# Side-chain changes in a minibinder against an ACT domain-containing protein

The starting design was a three-helix minibinder of 66 residues, with no reliably predicted position on its target, an ACT domain-containing protein from Thermoprotei.

Target: MPRKKTSEDEEKITVADAVRIAVTNRASYLECLRDGVVNYTWLAEKIMNDVERITKKKKVNIDAVKAALIRFQQDLQQEETTQRTTVGYVISKSTTELQNDITVITMKKEVVERRFEQLFKLAGETRFFNLNQGKKVYTIVISSEDVPELLRVFDKKEVLDKLDNQSAIIIISPYEIVNTPGVVSFITRLLYVNGVNITQLNSSYTDTILILPKEQALKAYHILEETIEEFRSMIKTPITT

Starting binder: SRERRARNALRAAFQLLQAAKRSGRISPERFEEAAEALAELFRSENDEDFFERLEEFLRAVFGLLQ

The predicted pose of the binder on its target:
Amino acid sequence: MPRKKTSEDEEKITVADAVRIAVTNRASYLECLRDGVVNYTWLAEKIMNDVERITKKKKVNIDAVKAALIRFQQDLQQEETTQRTTVGYVISKSTTELQNDITVITMKKEVVERRFEQLFKLAGETRFFNLNQGKKVYTIVISSEDVPELLRVFDKKEVLDKLDNQSAIIIISPYEIVNTPGVVSFITRLLYVNGVNITQLNSSYTDTILILPKEQALKAYHILEETIEEFRSMIKTPITT
Amino acid sequence: SRERRARNALRAAFQLLQAAKRSGRISPERFEEAAEALAELFRSENDEDFFERLEEFLRAVFGLLQ
């Protein structure tokens, strides 16, 4: 079979560009490189076939791939620093509260609306209270010890669903969270990568409220507290209260 | 603690106001007036009579819901 002596020249992708493509196509590689927890030689070897395929080169120098990884990491950290001046500011000014023994109760919208005054009076006396409005229902998140009083306001026959043994984490943020994209995404990603399951996530003005199984709550609270402290250290700004 | 109780009460008040607005029980204009008053109460959360003033505010808001 005859070989073409020359084919149409294609604009060649550099080794540096191919490394960025190869790493970006694998989220786990991208995140480990961003965090600076990767062995450059190991990663260079893992992506070598991809880099050779993308550049259309038969052999690529591994030292060139490692240098490209180091440079890409620096660029990623520059981007993260810029994003951190916005999201990081909000996180650094935030505080957290943990409330154990939380019950989630769902009722029809009309049932709850007929008794808003009684619900408000109850809410002011509870350890924890959060109300979420859906299309056809309200979800009342309440301290478990206050459930008997809630059921005196509403007949237990009106309860559509009840979920016990939850905890609530309240992340109290400065008002800038309203206009700072990425804060909620950062929080949910942080918990996801640490294996934490979130039952509900709700925003109320400047509060972000997480409802979690009780057994996971201490882990989640610890992760959030450590992360807030890290941002406070990086920003070098006094905590305003 | 007193601080957590105050925060719980303020959050509950705001959530009830939002629910009333979304259900059409108060106008957006009435919601904004109530939310501004609530924000001013928040700035005084350490005052000795804070919980009394919060209850008075929320009782007035219930009049808006009726």

All structures and effects described here were computed, and none was confirmed by experiment. Each variant was compared with the reference, meaning the best design up to that point.

## The binder's first helix and its neighbors

Methionine in place of Arg11, together with arginine in place of Leu58 in the third helix, ranked worse than the start. Neither design settled on the target, so contacts could not explain the difference.

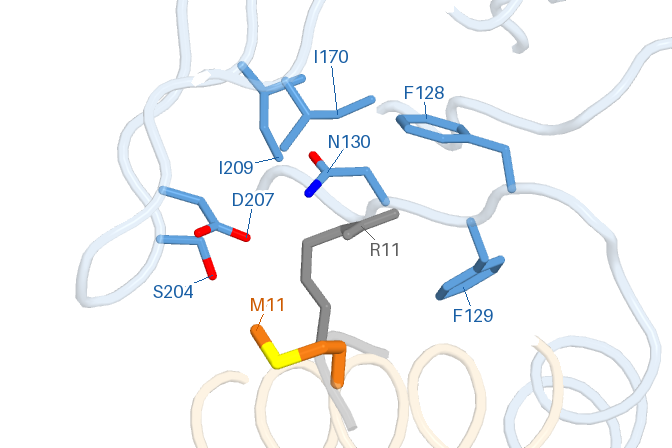
Methionine in place of Arg11 near the target's Phe129, Ser204 and Asp207, with the old side chain gray, the new one orange and target residues blue. Only one of the repeated predictions is pictured each time, with dashes for its possible hydrogen bonds; the text follows the consensus of the predictions, so the two can differ.

Tryptophan in place of Arg4 and valine in place of Gln15 left the ranking about level. Trp4 lay against the target's Arg127, and Val15 against its Phe129 and Leu131, but these contacts brought no advantage.

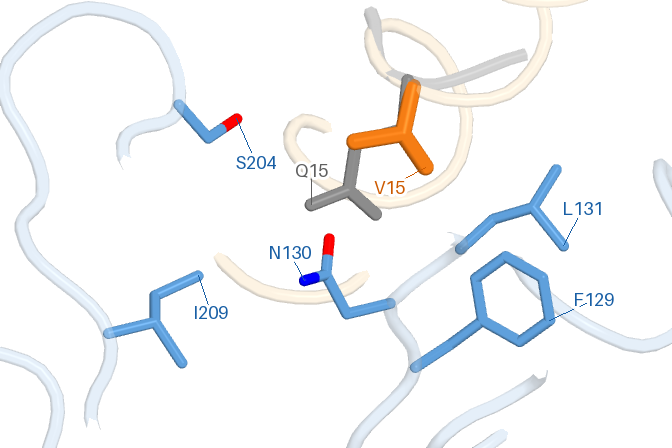
Valine in place of Gln15, with the target's Phe129, Asn130 and Leu131.

With tryptophan in place of Arg22, the predicted effect was neutral. The ring rested on the target's Gln133, a polar partner that probably offered little hydrophobic burial. The start remained the reference.

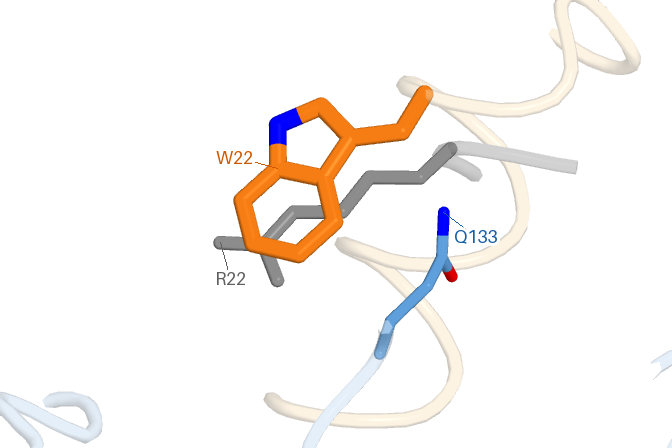
Tryptophan in place of Arg22, beside the target's Gln133.

Isoleucine in place of Leu16, with arginine in place of Ala39 in the second helix, was predicted to strengthen binding greatly and became the reference. The binder now had a defined position, with Ile16 nestled among the target's Phe116, Leu119, Phe120 and Phe129. Arg39 made no lasting contact. That suggested Ile16 mattered more, although the mutations were not tested separately.

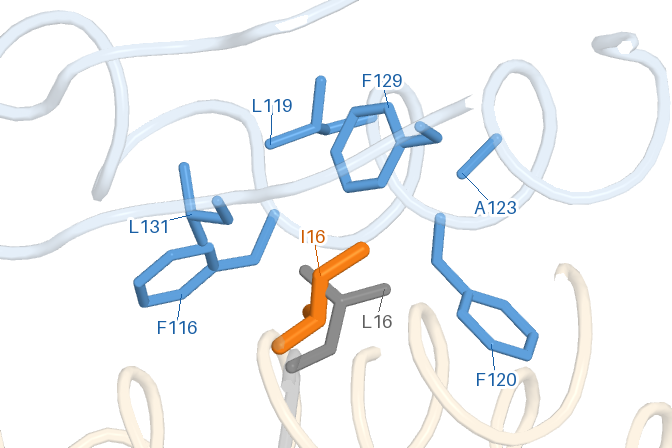
Isoleucine in place of Leu16, among the target's Phe116, Leu119, Phe120 and Phe129.

Leucine in place of Ile16, plus tyrosine in place of Phe62 in the third helix, was computed to be unfavorable. Leucine, which branches farther from the backbone, touched the target's Leu131 instead of Phe129. Tyr62 hydrogen-bonded to the target's Glu117 but lost phenylalanine's contact with Lys121. Either change could have been responsible, and new contacts from the binder's Arg7, Asn8 and Gln15 did not compensate.

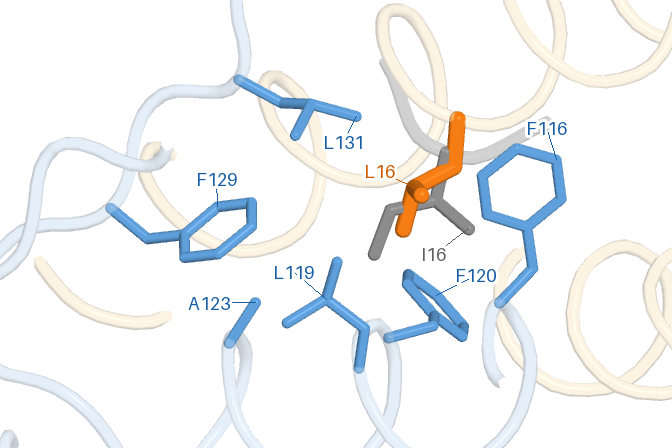
Leucine in place of Ile16, with the target's Phe116, Phe120, Phe129 and Leu131.

## Along the target's strands

Tyrosine in place of Arg11 had a strongly negative predicted effect. Arginine had lain across the target's Ser204 and Ile209 and formed a salt bridge with Asp207. With tyrosine, the binder's placement became uncertain, which suggested that this site needed a long, positively charged side chain.

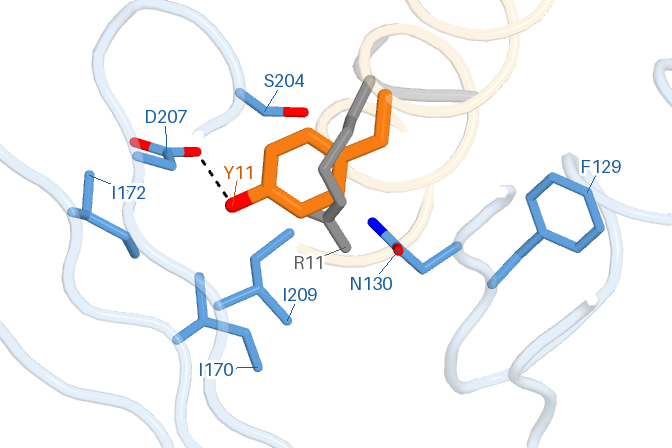
Tyrosine in place of Arg11, near the target's Ser204, Asp207 and Ile209.

Glutamate in place of Phe14 ranked worse. Phenylalanine had only grazed the target's Ser204, whereas glutamate hydrogen-bonded to it and to the backbone of Tyr205. Elsewhere, the binder's Asn8 traded a backbone bond to the target's Phe129 for one to Arg127, and Ile16 lost touch with Leu119. The new bonds may have come at the cost of shifting the helix.

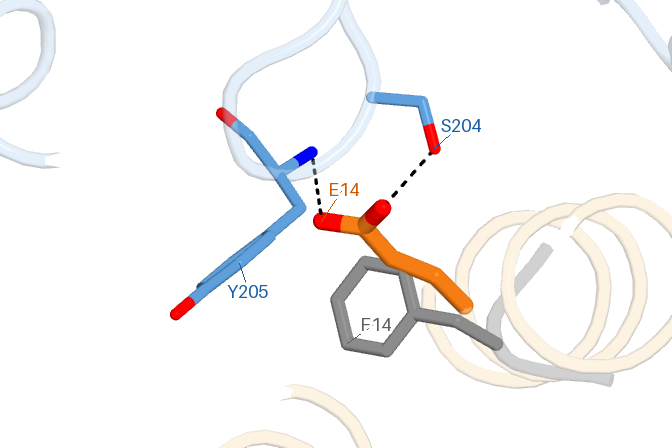
Glutamate in place of Phe14, beside the target's Ser204 and Tyr205.

Lysine in place of Arg4 and threonine in place of Ile16 were together predicted to weaken binding sharply, and no dependable arrangement remained. Arg4 had formed a salt bridge with the target's Glu97. Lysine kept the charge, while threonine put a smaller, polar group at a position that had faced hydrophobic residues, making it the likelier cause.

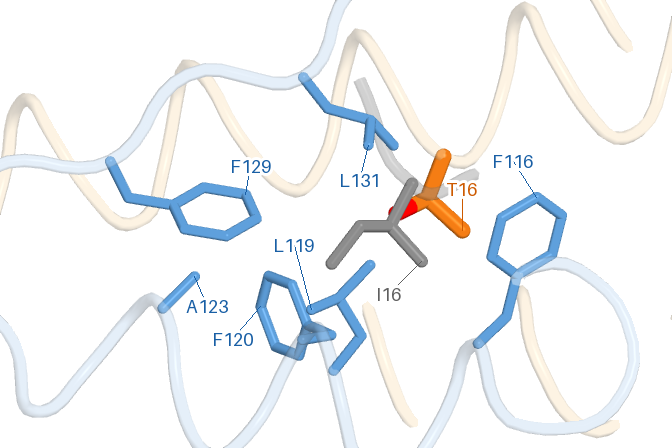
Threonine in place of Ile16, with the target's Phe116, Leu119, Phe120 and Phe129.

Glutamate in place of Asn8, with tyrosine in place of Arg25 in the loop after the first helix, ranked far worse and also left the binding position unresolved. Asn8 had hydrogen-bonded to the target's backbone at Thr126 and Phe129. Arg25 had bonded to the backbone of Glu113 and leaned on Phe116. Polar anchors at both ends of the helix were thus replaced at once.

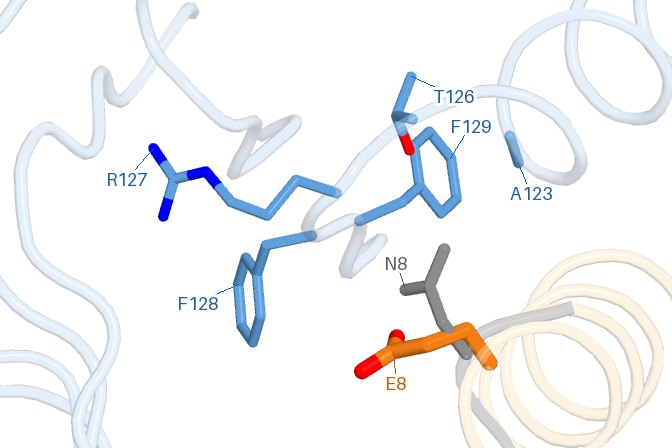
Glutamate in place of Asn8, near the target's Thr126, Arg127, Phe128 and Phe129.

## The target's helix and the hydrophobic patch

The predicted effect was positive for serine in place of Arg22 combined with glutamate in place of Phe62, and both were carried forward. Ser22 kept little of arginine's contact with the target's Gln133. Glu62 still touched the target's Phe120 and formed a salt bridge with Lys121, though it sat near the similarly charged Glu117. The binder's Asn8 and Arg11 gained hydrogen bonds, and its Gln15 reached the target's Leu131. The salt bridge was a plausible contributor, but it was not isolated.

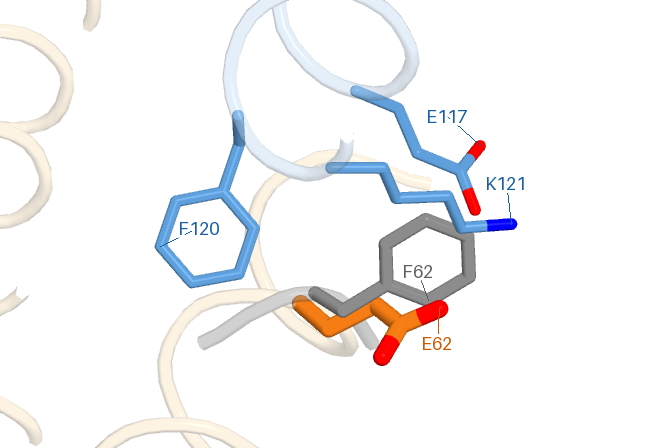
Glutamate in place of Phe62, with the target's Glu117, Phe120 and Lys121.

Leucine in place of Ile16, this time with asparagine in place of Ala20, was computed to be highly unfavorable. Leucine again exchanged the target's Phe129 for Leu131. Asn20 touched Phe116 as alanine had, but brought a larger, polar group to that ring. The binder's Asn8 and Ser23 also lost contact with the target's Phe128 and Glu113, respectively, hinting at a poorer fit along the helix.

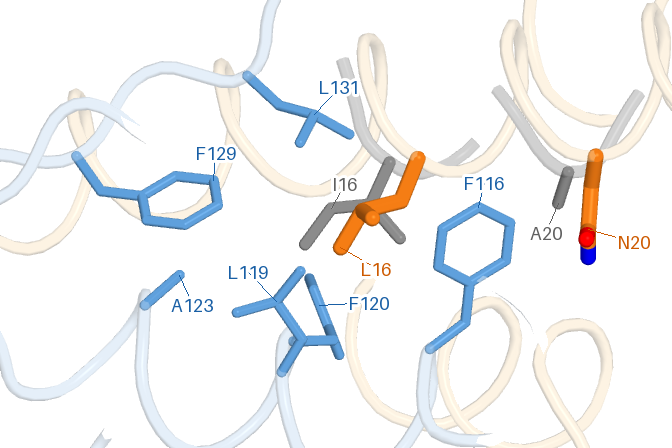
Leucine in place of Ile16 and asparagine in place of Ala20, with the target's Phe116, Phe120 and Leu131.

Valine in place of Arg7 and arginine in place of Glu62 were predicted to weaken binding. Val7 gave up arginine's contact with the target's Ile172 and only brushed Asp207. Arg62 stayed on Phe120, but reversing the charge removed the salt bridge with Lys121. Either loss may have outweighed relief from the repulsion with Glu117.

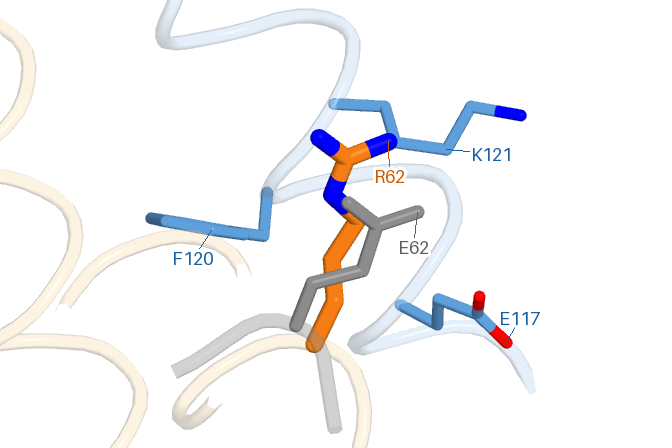
Arginine in place of Glu62, with the target's Glu117, Phe120 and Lys121.

Tryptophan in place of Ile16, on its own, ranked far worse. The binder no longer had a well-defined site, probably because the double ring was too bulky for the space between the target's phenylalanines.

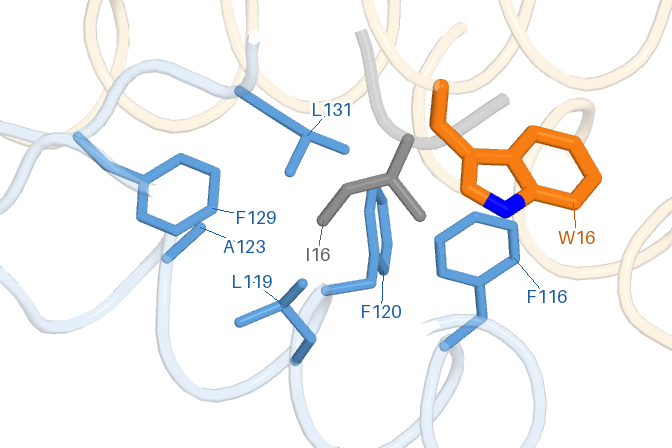
Tryptophan in place of Ile16, with the target's Phe116, Leu119, Phe120 and Phe129.

## The target's loops

Phenylalanine in place of Leu38, in the second helix, was computed to be favorable and became the reference. Leucine had made no consistent contact, while the longer aromatic side chain reached the target's Tyr205. Ring-to-ring packing was the likely source of this single mutation's gain.

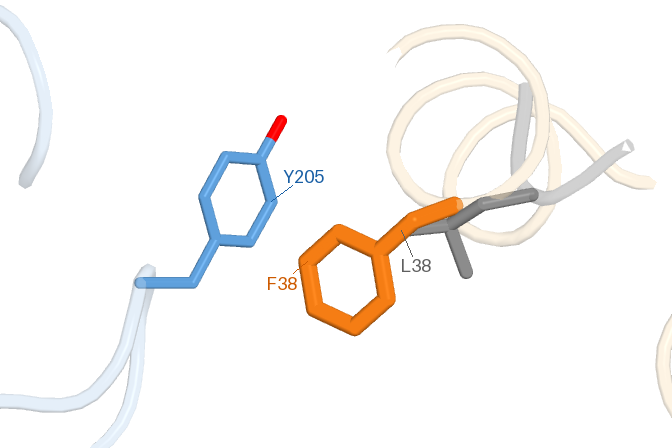
Phenylalanine in place of Leu38, beside the target's Tyr205.

Aspartate in place of Asn8 had a large negative predicted effect despite its similar shape. Asparagine had hydrogen-bonded to the target's backbone at Ala123, Thr126 and Phe129, bonded to the Thr126 side chain and lain against Phe128. Aspartate merely skimmed Arg127, and a new salt bridge from the binder's Arg7 to the target's Asp207 did not make up for it. An amide can both donate and accept hydrogen bonds, while a carboxylate can only accept, which probably explained the loss.

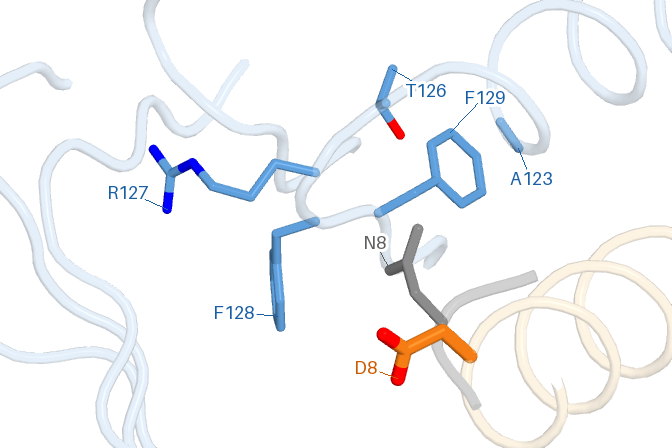
Aspartate in place of Asn8, with the target's Ala123, Thr126, Arg127 and Phe129.

Tyrosine in place of Phe14 made essentially no predicted difference and was not kept. Neither ring stayed in contact with the target, so the added hydroxyl apparently had nothing to engage.

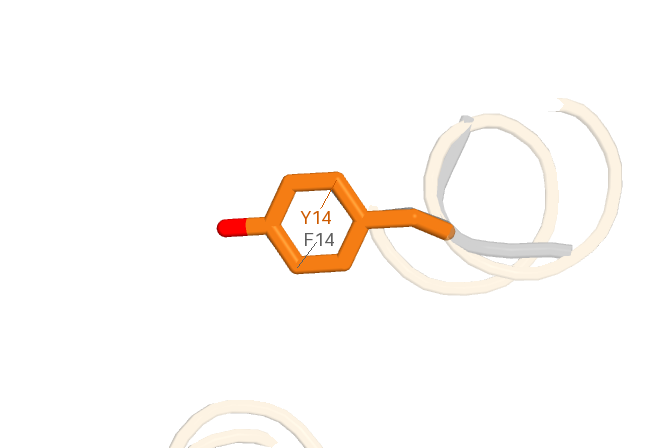
Tyrosine in place of Phe14, with no target residue close enough to be drawn.

## The whole interface

The best design carried Ile16, Ser22, Phe38, Arg39 and Glu62. It ranked far better than the start and had a confidently predicted interface.

Final binder: SRERRARNALRAAFQILQAAKSSGRISPERFEEAAEAFRELFRSENDEDFFERLEEFLRAVEGLLQ

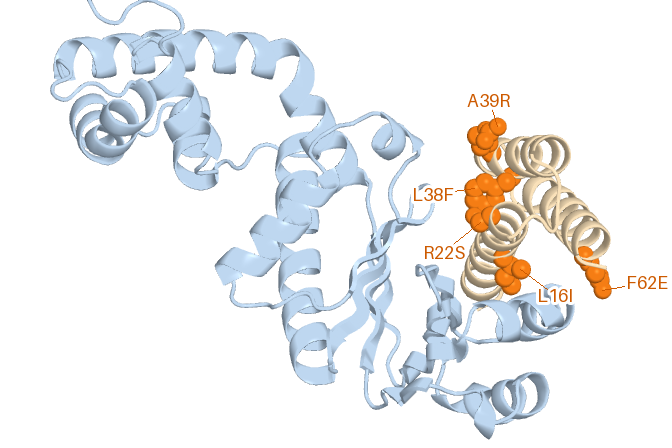
The final complex, with the target pale blue, the binder pale orange and side chains that differ from the start as orange spheres.

The predictions favored a hydrophobic center with polar anchors around it. The target's Phe116, Leu119, Phe120 and Phe129 were best matched by isoleucine at binder position 16, flanked by small alanines, with Leu58, Val61 and Leu65 also covering Phe120. Along the first helix, they favored an amide at position 8 for the target's backbone and arginine at 11 for its Asp207. At the edges, phenylalanine at 38 suited the target's Tyr205 and, less certainly, glutamate at 62 suited its Lys121.

The changes to avoid were acids at binder positions 8 and 14, tyrosine at 11 and tryptophan at 16. Leucine or threonine at 16 and asparagine at 20 also looked unpromising, although these were judged only alongside other mutations.